The target is a DUF3237 domain-containing protein from Pseudomonas. The binding site lies mostly on its beta strands and takes in the very beginning of its chain.

Target sequence: METLQLHKMLTVHLHIDEPQSLCRPHQGKRRSGEIRGGEFHGERLQGRVLAGGSLFLVPQDDNLARFSLYYTLMTDDGIKIDVVGEGLVAVDGTDQAPLTEAYCRCTCSTQFSVPSGDHDYLQRNLYIGGVNIKAGDTSMRFSIFQVNQI

The starting design is a helical minibinder of 92 residues: NREYELLNKIVIAFFYAGMDDNDEMYNKLNQYFLDIHAAIKAGDYKKAAEIAGEALAEAQKYYEEADEEQKGDFEELFQIVQELKEELEALQ

In silico complex, binder last:
């Protein structure tokens, strides 16, 4: 019988501005924030997070929000890798954004766009991410796992 | 079926072990979880339960050094691996 192994490939530290409300108040507390930078390390690559990425956060109900992340990694060997993450985050029943006073765990799909070369295995595998979000922090740590069948 | 439930707990354990920023711990626990999986596939539930106990003991060392924000993920890891161990012992 086969199952899944989650093999940790990357840890990504994102420095994100406090999310701010968008100009659509009838859709609840939609928020966005700019990714100012960060760093990453992993089994096969390491480097920096480029400034200019985005976080979007959309409440779905009292206990659930959806988020989207868009950012670019710059490897130490000079390769740019685009990252798209999408996921759901549970909140502690207070209808708070994930950057509130409570711990919020979330998971996401993660998709990479990378040039042909040493890192193109990132386009040949499936990835998921996990993060704990702590209120008041503008720094998030993501663990990104390659999904292997075993 | 029960085998799928056991294996799903292993997937959850991989996840929680990887949420900490300690690659040495992750690499060690990952090997324990692969070994538990192999023992379950071989039908050796006694060995799988023994390895789960060893994994718990290893994780405990890192928990004692964890800061408050990391302890939640360790507690989830302990719970899932302990449940796995108890279910394996019941199948012996």
């Amino acid at each position: 019988m086969e199952t899944l192994q989650l093999h940790k490939m990357l840890t990504v530290h994102l420095h994100i501005d406090e999310p701010q409300s968008l100009c659509r108040p009838h859709q609840g507390k939609r928020r966005s924030g700019e990714i100012r930078g960060g760093e990453f390390h992993g089994e096969r690559l390491q480097g920096r997070v480029l400034a200019g990425g985005s976080l979007f956060l959309v409440p779905q109900d009292d206990n659930l929000a959806r988020f989207s992340l868009y950012y670019t990694l710059m490897t130490d060997d000079g390769i740019k890798i685009d990252v798209v993450g999408e996921g759901l985050v549970a909140v502690d029943g207070t209808d708070q954004a994930p950057l509130t006073e409570a711990y919020c765990r979330c998971t996401c799909s993660t998709q990479f766009s990378v040039p042909s070369g040493d890192h193109d295995y990132l386009q040949r595998n499936l990835y998921i991410g996990g993060v704990n979000i702590k209120a008041g922090d503008t720094s998030m740590r993501f663990s990104i796992f390659q999904v292997n069948q075993i | 079926n029960r085998e799928y439930e056991l294996l799903n707990k292993i997937v959850i354990a991989f996840f929680y072990a990887g949420m900490d920023d300690n690659d040495e711990m992750y690499n060690k626990l990952n090997q324990y979880f692969l070994d538990i999986h192999a023992a379950i596939k071989a039908g050796d539930y006694k060995k799988a339960a023994e390895i789960a106990g060893e994994a718990l003991a290893e994780a405990q060392k890192y928990y004692e050094e964890a800061d408050e924000e990391q302890k939640g993920d360790f507690e989830e890891l302990f719970q899932i691996v302990q449940e796995l161990k108890e279910e394996l012992e019941a199948l012996q």

Every structure and outcome here is computed, and none is measured. Each variant is compared with the reference, the best design so far, which at first is the starting design.

## Variant 1: Gly18 and Gln70

The binder swaps are Gly18 to Gln and Gln70 to Glu. Gly18, in helix 1, hydrogen-bonds through its backbone to target Lys8 and Ser143, while Gln70, in helix 4, grazes target Arg141.

The predicted effect on binding is strongly detrimental. No reliable pose emerges, perhaps because a side chain at position 18 keeps the backbone away from its partners, though the new charge could also contribute.

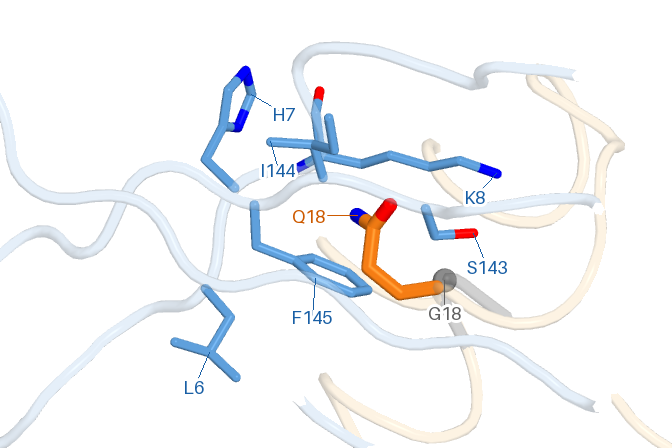
Gly18 to Gln, overlaid on the reference pose near target Lys8 and Ser143, with the old residue gray, the new orange and the target's residues blue. In every panel, a dashed line is a polar contact in that particular model; the text follows the consensus of the predictions, so the two can differ.

## Variant 2: Met19, Phe33 and Glu76

This variant changes Met19 to Ala, Phe33 to Met and Glu76 to Gln. Met19, in helix 1, rests against target Gly130 and Val131, its backbone hydrogen-bonded to Arg141. Binder Phe33 has no lasting contact, and Glu76 brushes target Arg105.

The swaps are predicted to make binding much worse, and the binder's placement becomes uncertain. Losing methionine's long hydrophobic side chain is one plausible cause.

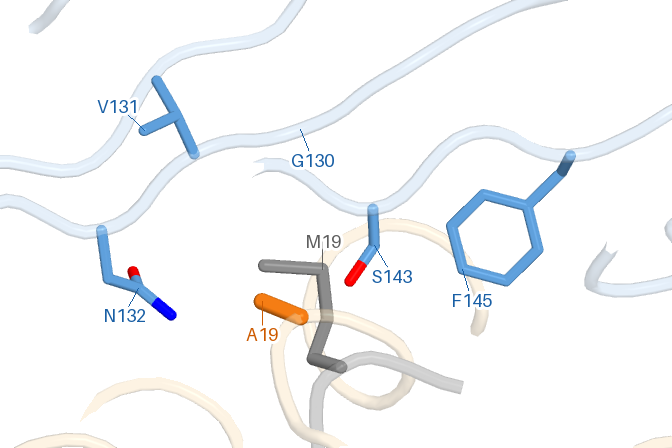
Met19 to Ala beside target Gly130, Val131 and Phe145.

## Variant 3: Leu7 and Tyr16

Helix 1 takes Leu7 to Asn and Tyr16 to Trp. The leucine lies against target Thr3, the tyrosine against target Arg105.

After these swaps, the computed affinity is far lower, with no dependable pose. Asparagine may fit poorly against Thr3, or tryptophan may crowd Arg105.

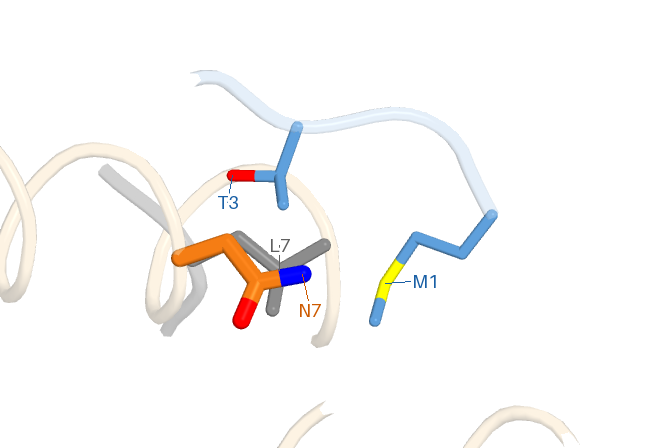
Leu7 to Asn beside target Met1 and Thr3.

## Variant 4: Tyr26 and Asp73

The swaps are Tyr26 to Phe in helix 2 and Asp73 to Gly in helix 4. Tyr26 leans on target Lys8 and hydrogen-bonds to the backbone of Leu6 and Lys8. Asp73 forms a salt bridge with target Arg105 and a hydrogen bond with Asn132.

With this pair, the modelled binder appears to bind less tightly. Its pose is unresolved, but neither replacement has the polar group those bonds require.

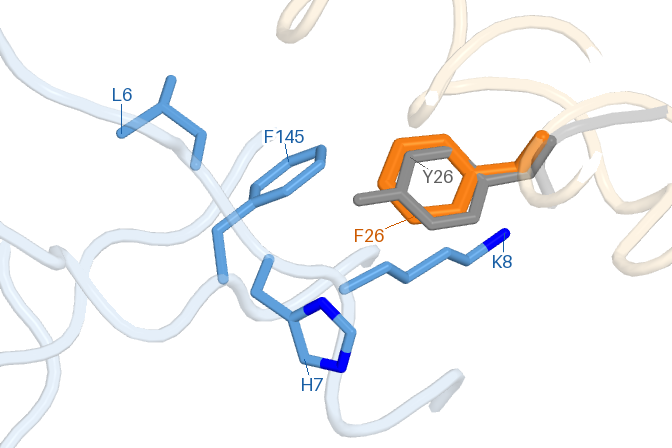
Tyr26 to Phe, overlaid on the reference pose near target Leu6, His7 and Lys8.

## Variant 5: Asn1 and Gly18

Here the swaps are Asn1 to Val, at the binder's free tip, and Gly18 to Tyr, where its backbone meets target Lys8 and Ser143.

By prediction, they probably leave the binder holding on less tightly. No clear pose results, and an aromatic ring in glycine's place seems the likelier obstacle.

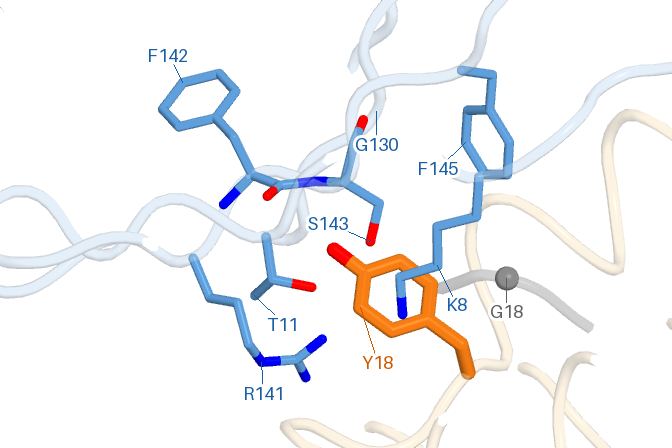
Gly18 to Tyr, overlaid on the reference pose near target Lys8, Ser143 and Phe145.

## Variant 6: Leu7

The only swap is Leu7 to Gln, replacing the helix 1 side chain that sits against target Thr3.

The predicted effect is strongly favorable, and this variant becomes the reference. Gln7 nestles against target Met1, Glu2 and Thr3, hydrogen-bonds to the backbone of Glu2, and bonds to Thr3 through its own backbone. Binder His37 gains a hydrogen bond to the backbone of target Met1, Ile40 settles against that methionine, and Phe14 reaches target Ile150.

Glutamine's amide probably secures the start of the target chain in a way leucine cannot. Asparagine, one carbon shorter, may lack the reach, although its companion swap in variant 3 clouds that comparison.

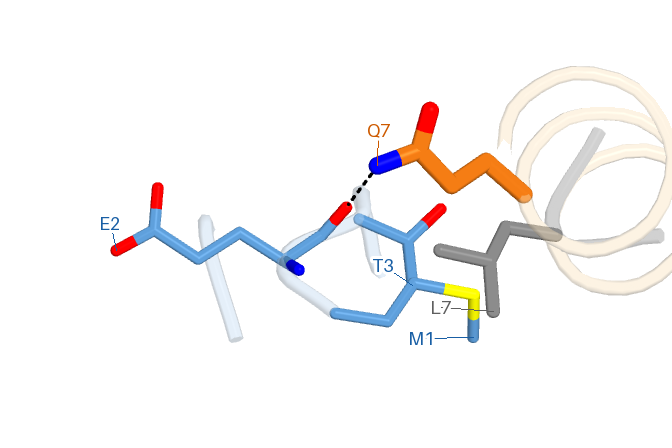
Leu7 to Gln beside target Met1, Glu2 and Thr3.

## Variant 7: Gln7 and Phe15

Gln7 to Leu comes with Phe15 to Ile. Gln7 holds the target's first residues, while Phe15, further along helix 1, contacts target Leu6, Arg105, Thr107, Gly130 and Phe145.

The prediction is that the pair makes binding far worse, with no trustworthy pose. It undoes the previous gain, and isoleucine probably cannot cover the strands as a broad ring does.

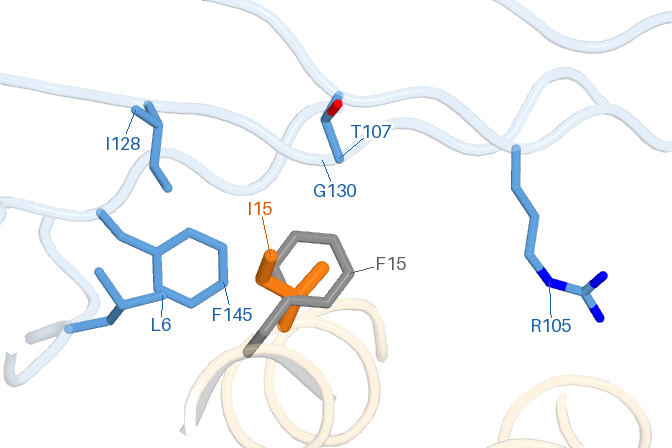
Phe15 to Ile among target Leu6, Thr107 and Phe145.

## Variant 8: Gln7 and Met19

Gln7 to Leu is now paired with Met19 to Ala. Gln7 bonds to the backbone of target Glu2, and Met19 covers target Gly130, Val131 and Phe145.

After both swaps, the expected affinity is much lower. The binder finds no settled position, plausibly because separate footholds weaken together.

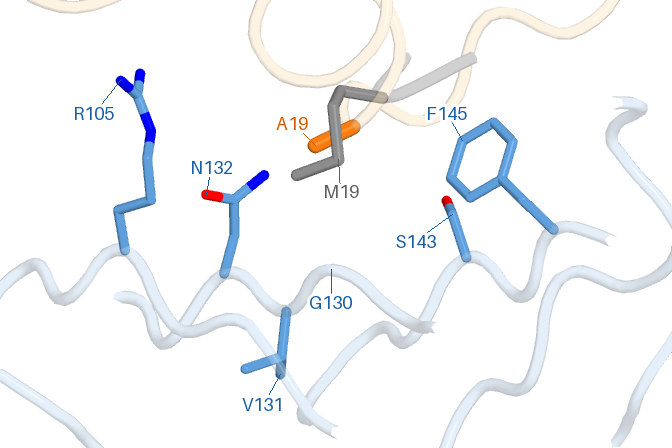
Met19 to Ala near target Gly130, Val131 and Phe145.

## Variant 9: Phe14, Met19 and Tyr26

The swaps are Phe14 to Val, Met19 to Ser and Tyr26 to Gln. Phe14, in helix 1, spans target Leu4, Gln5, Leu6 and Ile150. Met19 covers the patch around target Val131, and Tyr26 hydrogen-bonds to target His7 and the Lys8 backbone.

With these changes, the binder is predicted to bind far less tightly and has no reliable pose. All three side chains shrink, so lost packing is a reasonable explanation.

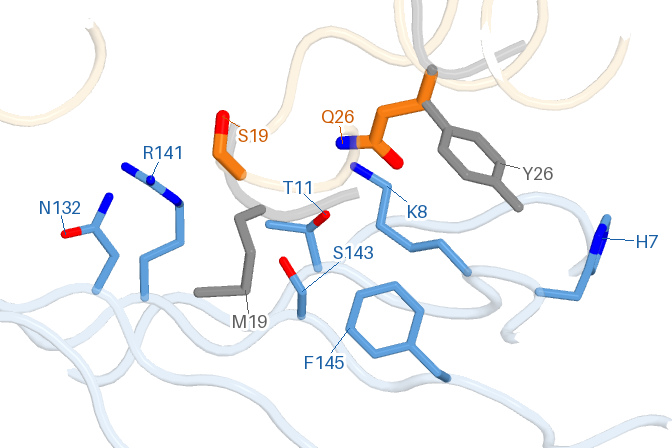
Met19 to Ser and Tyr26 to Gln, overlaid on the reference pose near target His7, Lys8 and Phe145.

## Variant 10: Gly18

Gly18 to Ala adds just a methyl group where the binder's backbone bonds to target Lys8 and Ser143.

The swap probably leaves binding much weaker, according to the prediction, and no convincing pose remains. Together with the glutamine and tyrosine variants, this suggests that the helix approaches the target too closely to fit a side chain here.

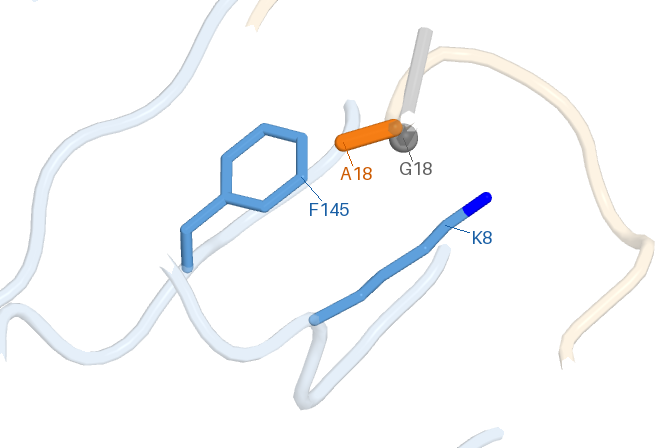
Gly18 to Ala beside target Lys8 and Phe145.

## Variant 11: Ile10 and Asp21

This variant takes Ile10 to Arg and Asp21 to Lys. Ile10, in helix 1, skims target Met1 and Thr3. Asp21, in the following loop, lies against target Arg141 and hydrogen-bonds to His13 and His41.

The computed effect on binding is severely detrimental, and the pose is uncertain. Lysine may be repelled by Arg141, though the bulky new arginine could also interfere.

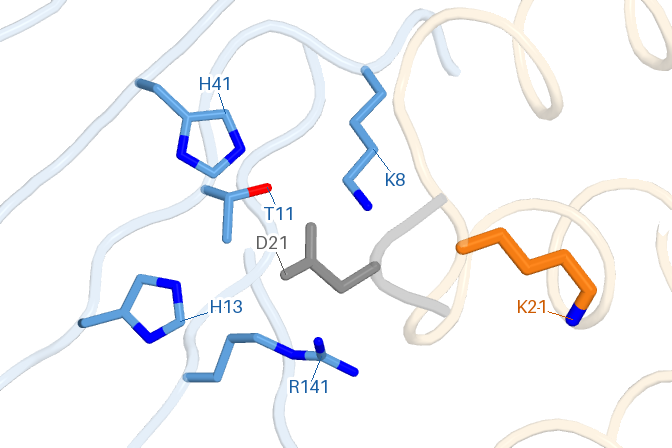
Asp21 to Lys near target His13, His41 and Arg141.

## Variant 12: Asp67 and Phe74

The swaps are Asp67 to Pro, in the loop before helix 4, and Phe74 to Tyr, within that helix. Neither original residue keeps contact with the target.

The pair is predicted to make the binder bind better, and both swaps join Gln7 in the reference. The new residues also lack steady target contacts, though binder Asp20 gains a salt bridge with target Arg141. Direct contacts do not explain the gain, but proline might help by stiffening the loop.

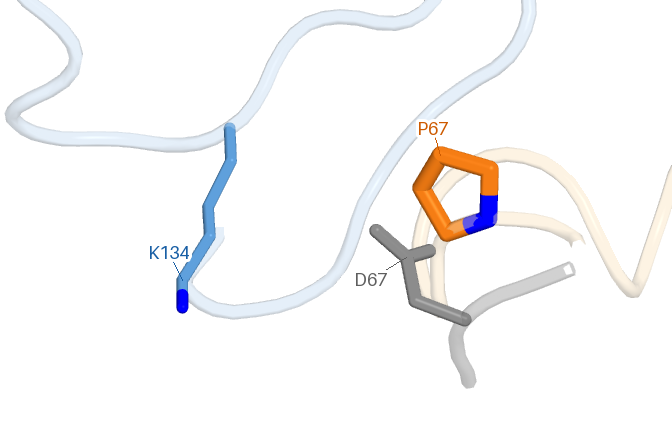
Asp67 to Pro, shown with target Lys134.

## Variant 13: Asn1, Asp20 and Gln92

The binder changes Asn1 to Ser, Asp20 to Met and Gln92 to Ala. Its two end residues have no lasting target contact. Asp20, in the loop after helix 1, has its salt bridge to target Arg141 and a backbone hydrogen bond to Lys8.

After these swaps, the predicted affinity is higher, and all three enter the reference. Met20 keeps the backbone bond and gives up the salt bridge, while the ends stay free. Binder Met19 gains contact with target Phe145, Asp23 hydrogen-bonds to target His41, and Glu76 forms a salt bridge with target Arg105. Meanwhile, binder Phe15 leaves target Gly130, and Asp21 loses its histidine bonds. The charge at position 20 seems dispensable, but no single swap can take the credit.

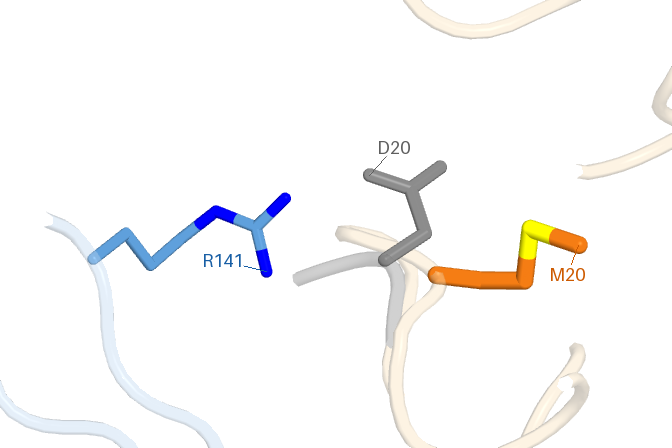
Asp20 to Met beside target Arg141.

## Variant 14: Gly18, Met19 and Met20

Three neighbors change: Gly18 to Trp, Met19 to Thr and Met20 to Ile. Their backbone bonds to target Lys8, Arg141 and Ser143, and Met19 covers target Gly130, Val131 and Phe145.

With these swaps, the modelled binder appears to bind far less tightly and lacks a clear pose. Tryptophan is unlikely to fit where alanine seems too large, and the branched replacements may distort the turn.

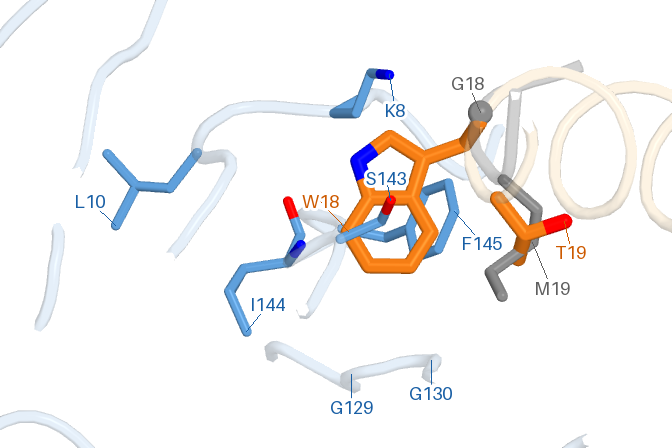
Gly18 to Trp and Met19 to Thr, overlaid on the reference pose near target Lys8, Ser143 and Phe145.

## Variant 15: Glu3, Leu6 and Val11

Binder helix 1 takes Glu3 to Val, Leu6 to Val and Val11 to Trp. The first two touch target Met1, while Val11 sits against target Leu4 and Leu6.

The prediction is that these swaps probably leave binding much weaker. Trp11 keeps the same partners, but both new valines lose Met1. Binder Phe14 leaves target Leu4, and Asn30 and His37 lose their hydrogen bonds to target Gln5 and Met1. The large ring may wedge the surfaces apart while the valines fall short.

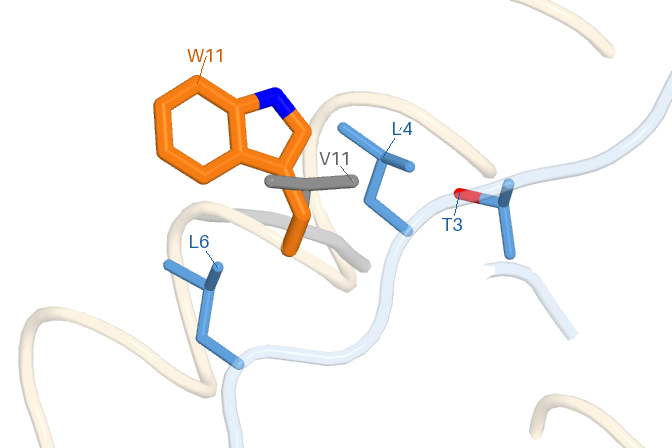
Val11 to Trp beside target Thr3, Leu4 and Leu6.

## Variant 16: Gln7 and Glu69

The swaps are Gln7 to Leu and Glu69 to Phe. Gln7 engages target Met1 through Thr3, while Glu69, in helix 4, has no regular partner on the target.

The predicted effect is strongly detrimental. Leu7 still touches Met1 and Thr3, but the hydrogen bonds vanish, and binder Ile40 and Phe14 lose target Met1 and Leu4, respectively. Phe69 meets target Tyr103 and binder Asp23 pairs with target Lys8, without making up the difference. Given variant 6, the missing amide is the likely cause.

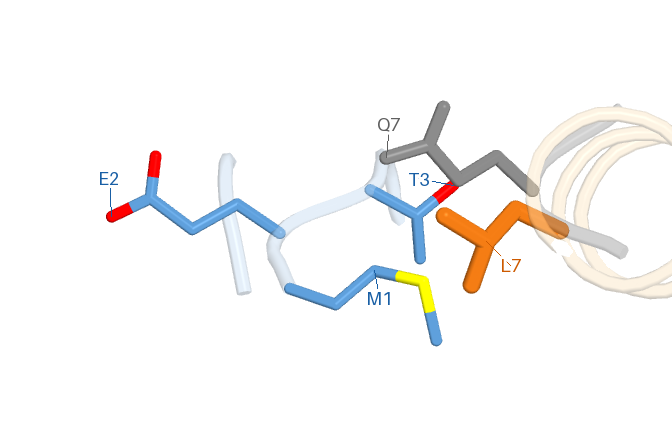
Gln7 to Leu beside target Met1, Glu2 and Thr3.

## Variant 17: Tyr26 to Glu

Tyr26 to Glu replaces the helix 2 residue that lies along target Lys8 and hydrogen-bonds to its backbone.

This swap is computed to make binding far worse, with no dependable pose. A negative charge near lysine apparently cannot replace tyrosine's reach and hydrogen-bond donor.

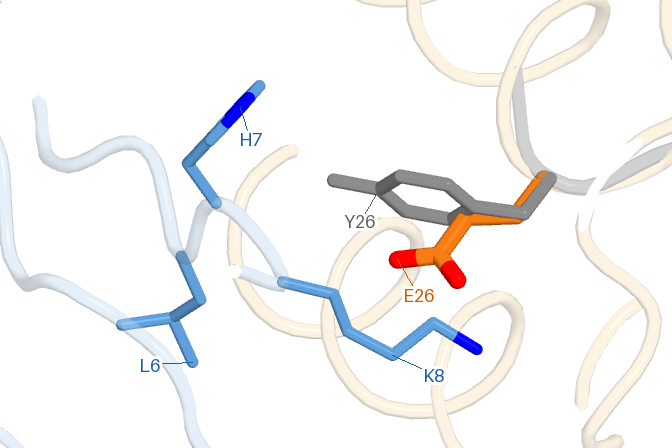
Tyr26 to Glu, overlaid on the reference pose near target Leu6, His7 and Lys8.

## Variant 18: Tyr26 to Phe

Tyr26 to Phe keeps the ring that rests on target Lys8 and removes the hydroxyl that bonds to its backbone.

After this swap, the predicted affinity is much lower, and the binder's placement is unclear. Since only the hydroxyl differs, its hydrogen bond is probably an important anchor.

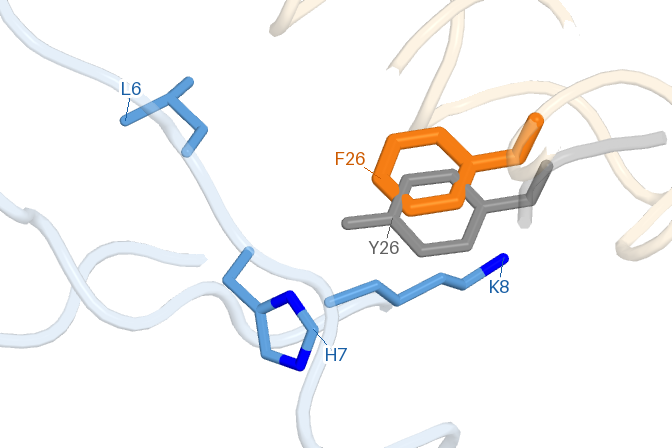
Tyr26 to Phe beside target Leu6, His7 and Lys8.

## What the predictions favor

The best design is variant 13, predicted to bind far better than the start. It carries Asn1 to Ser, Leu7 to Gln, Asp20 to Met, Asp67 to Pro, Phe74 to Tyr and Gln92 to Ala.

Final sequence: SREYELQNKIVIAFFYAGMMDNDEMYNKLNQYFLDIHAAIKAGDYKKAAEIAGEALAEAQKYYEEAPEEQKGDYEELFQIVQELKEELEALA

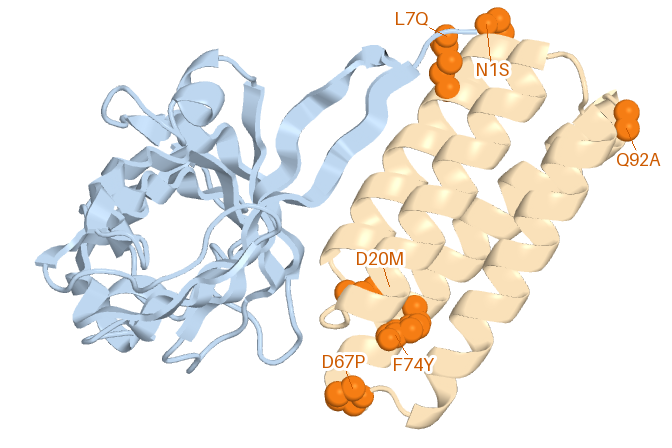
The final complex, with the target pale blue, the binder pale orange and side chains that differ from the start as orange spheres.

The predictions favor a binder that approaches closely and hydrogen-bonds to the target's backbone. Single swaps give the clearest evidence: glutamine at position 7 for the start of the target chain, glycine at 18 for a close fit, and tyrosine at 26 for the backbone of target Lys8.

Combined swaps suggest, less firmly, keeping a compact hydrophobic residue at 11, aromatic rings at 14 and 15, and methionine at 19 to cover the strands. Acidic residues suit position 21, facing target Arg141, and positions 73 and 76, facing target Arg105. The predictions argue against leucine at 7, even a small side chain at 18, and losing the tyrosine hydroxyl at 26.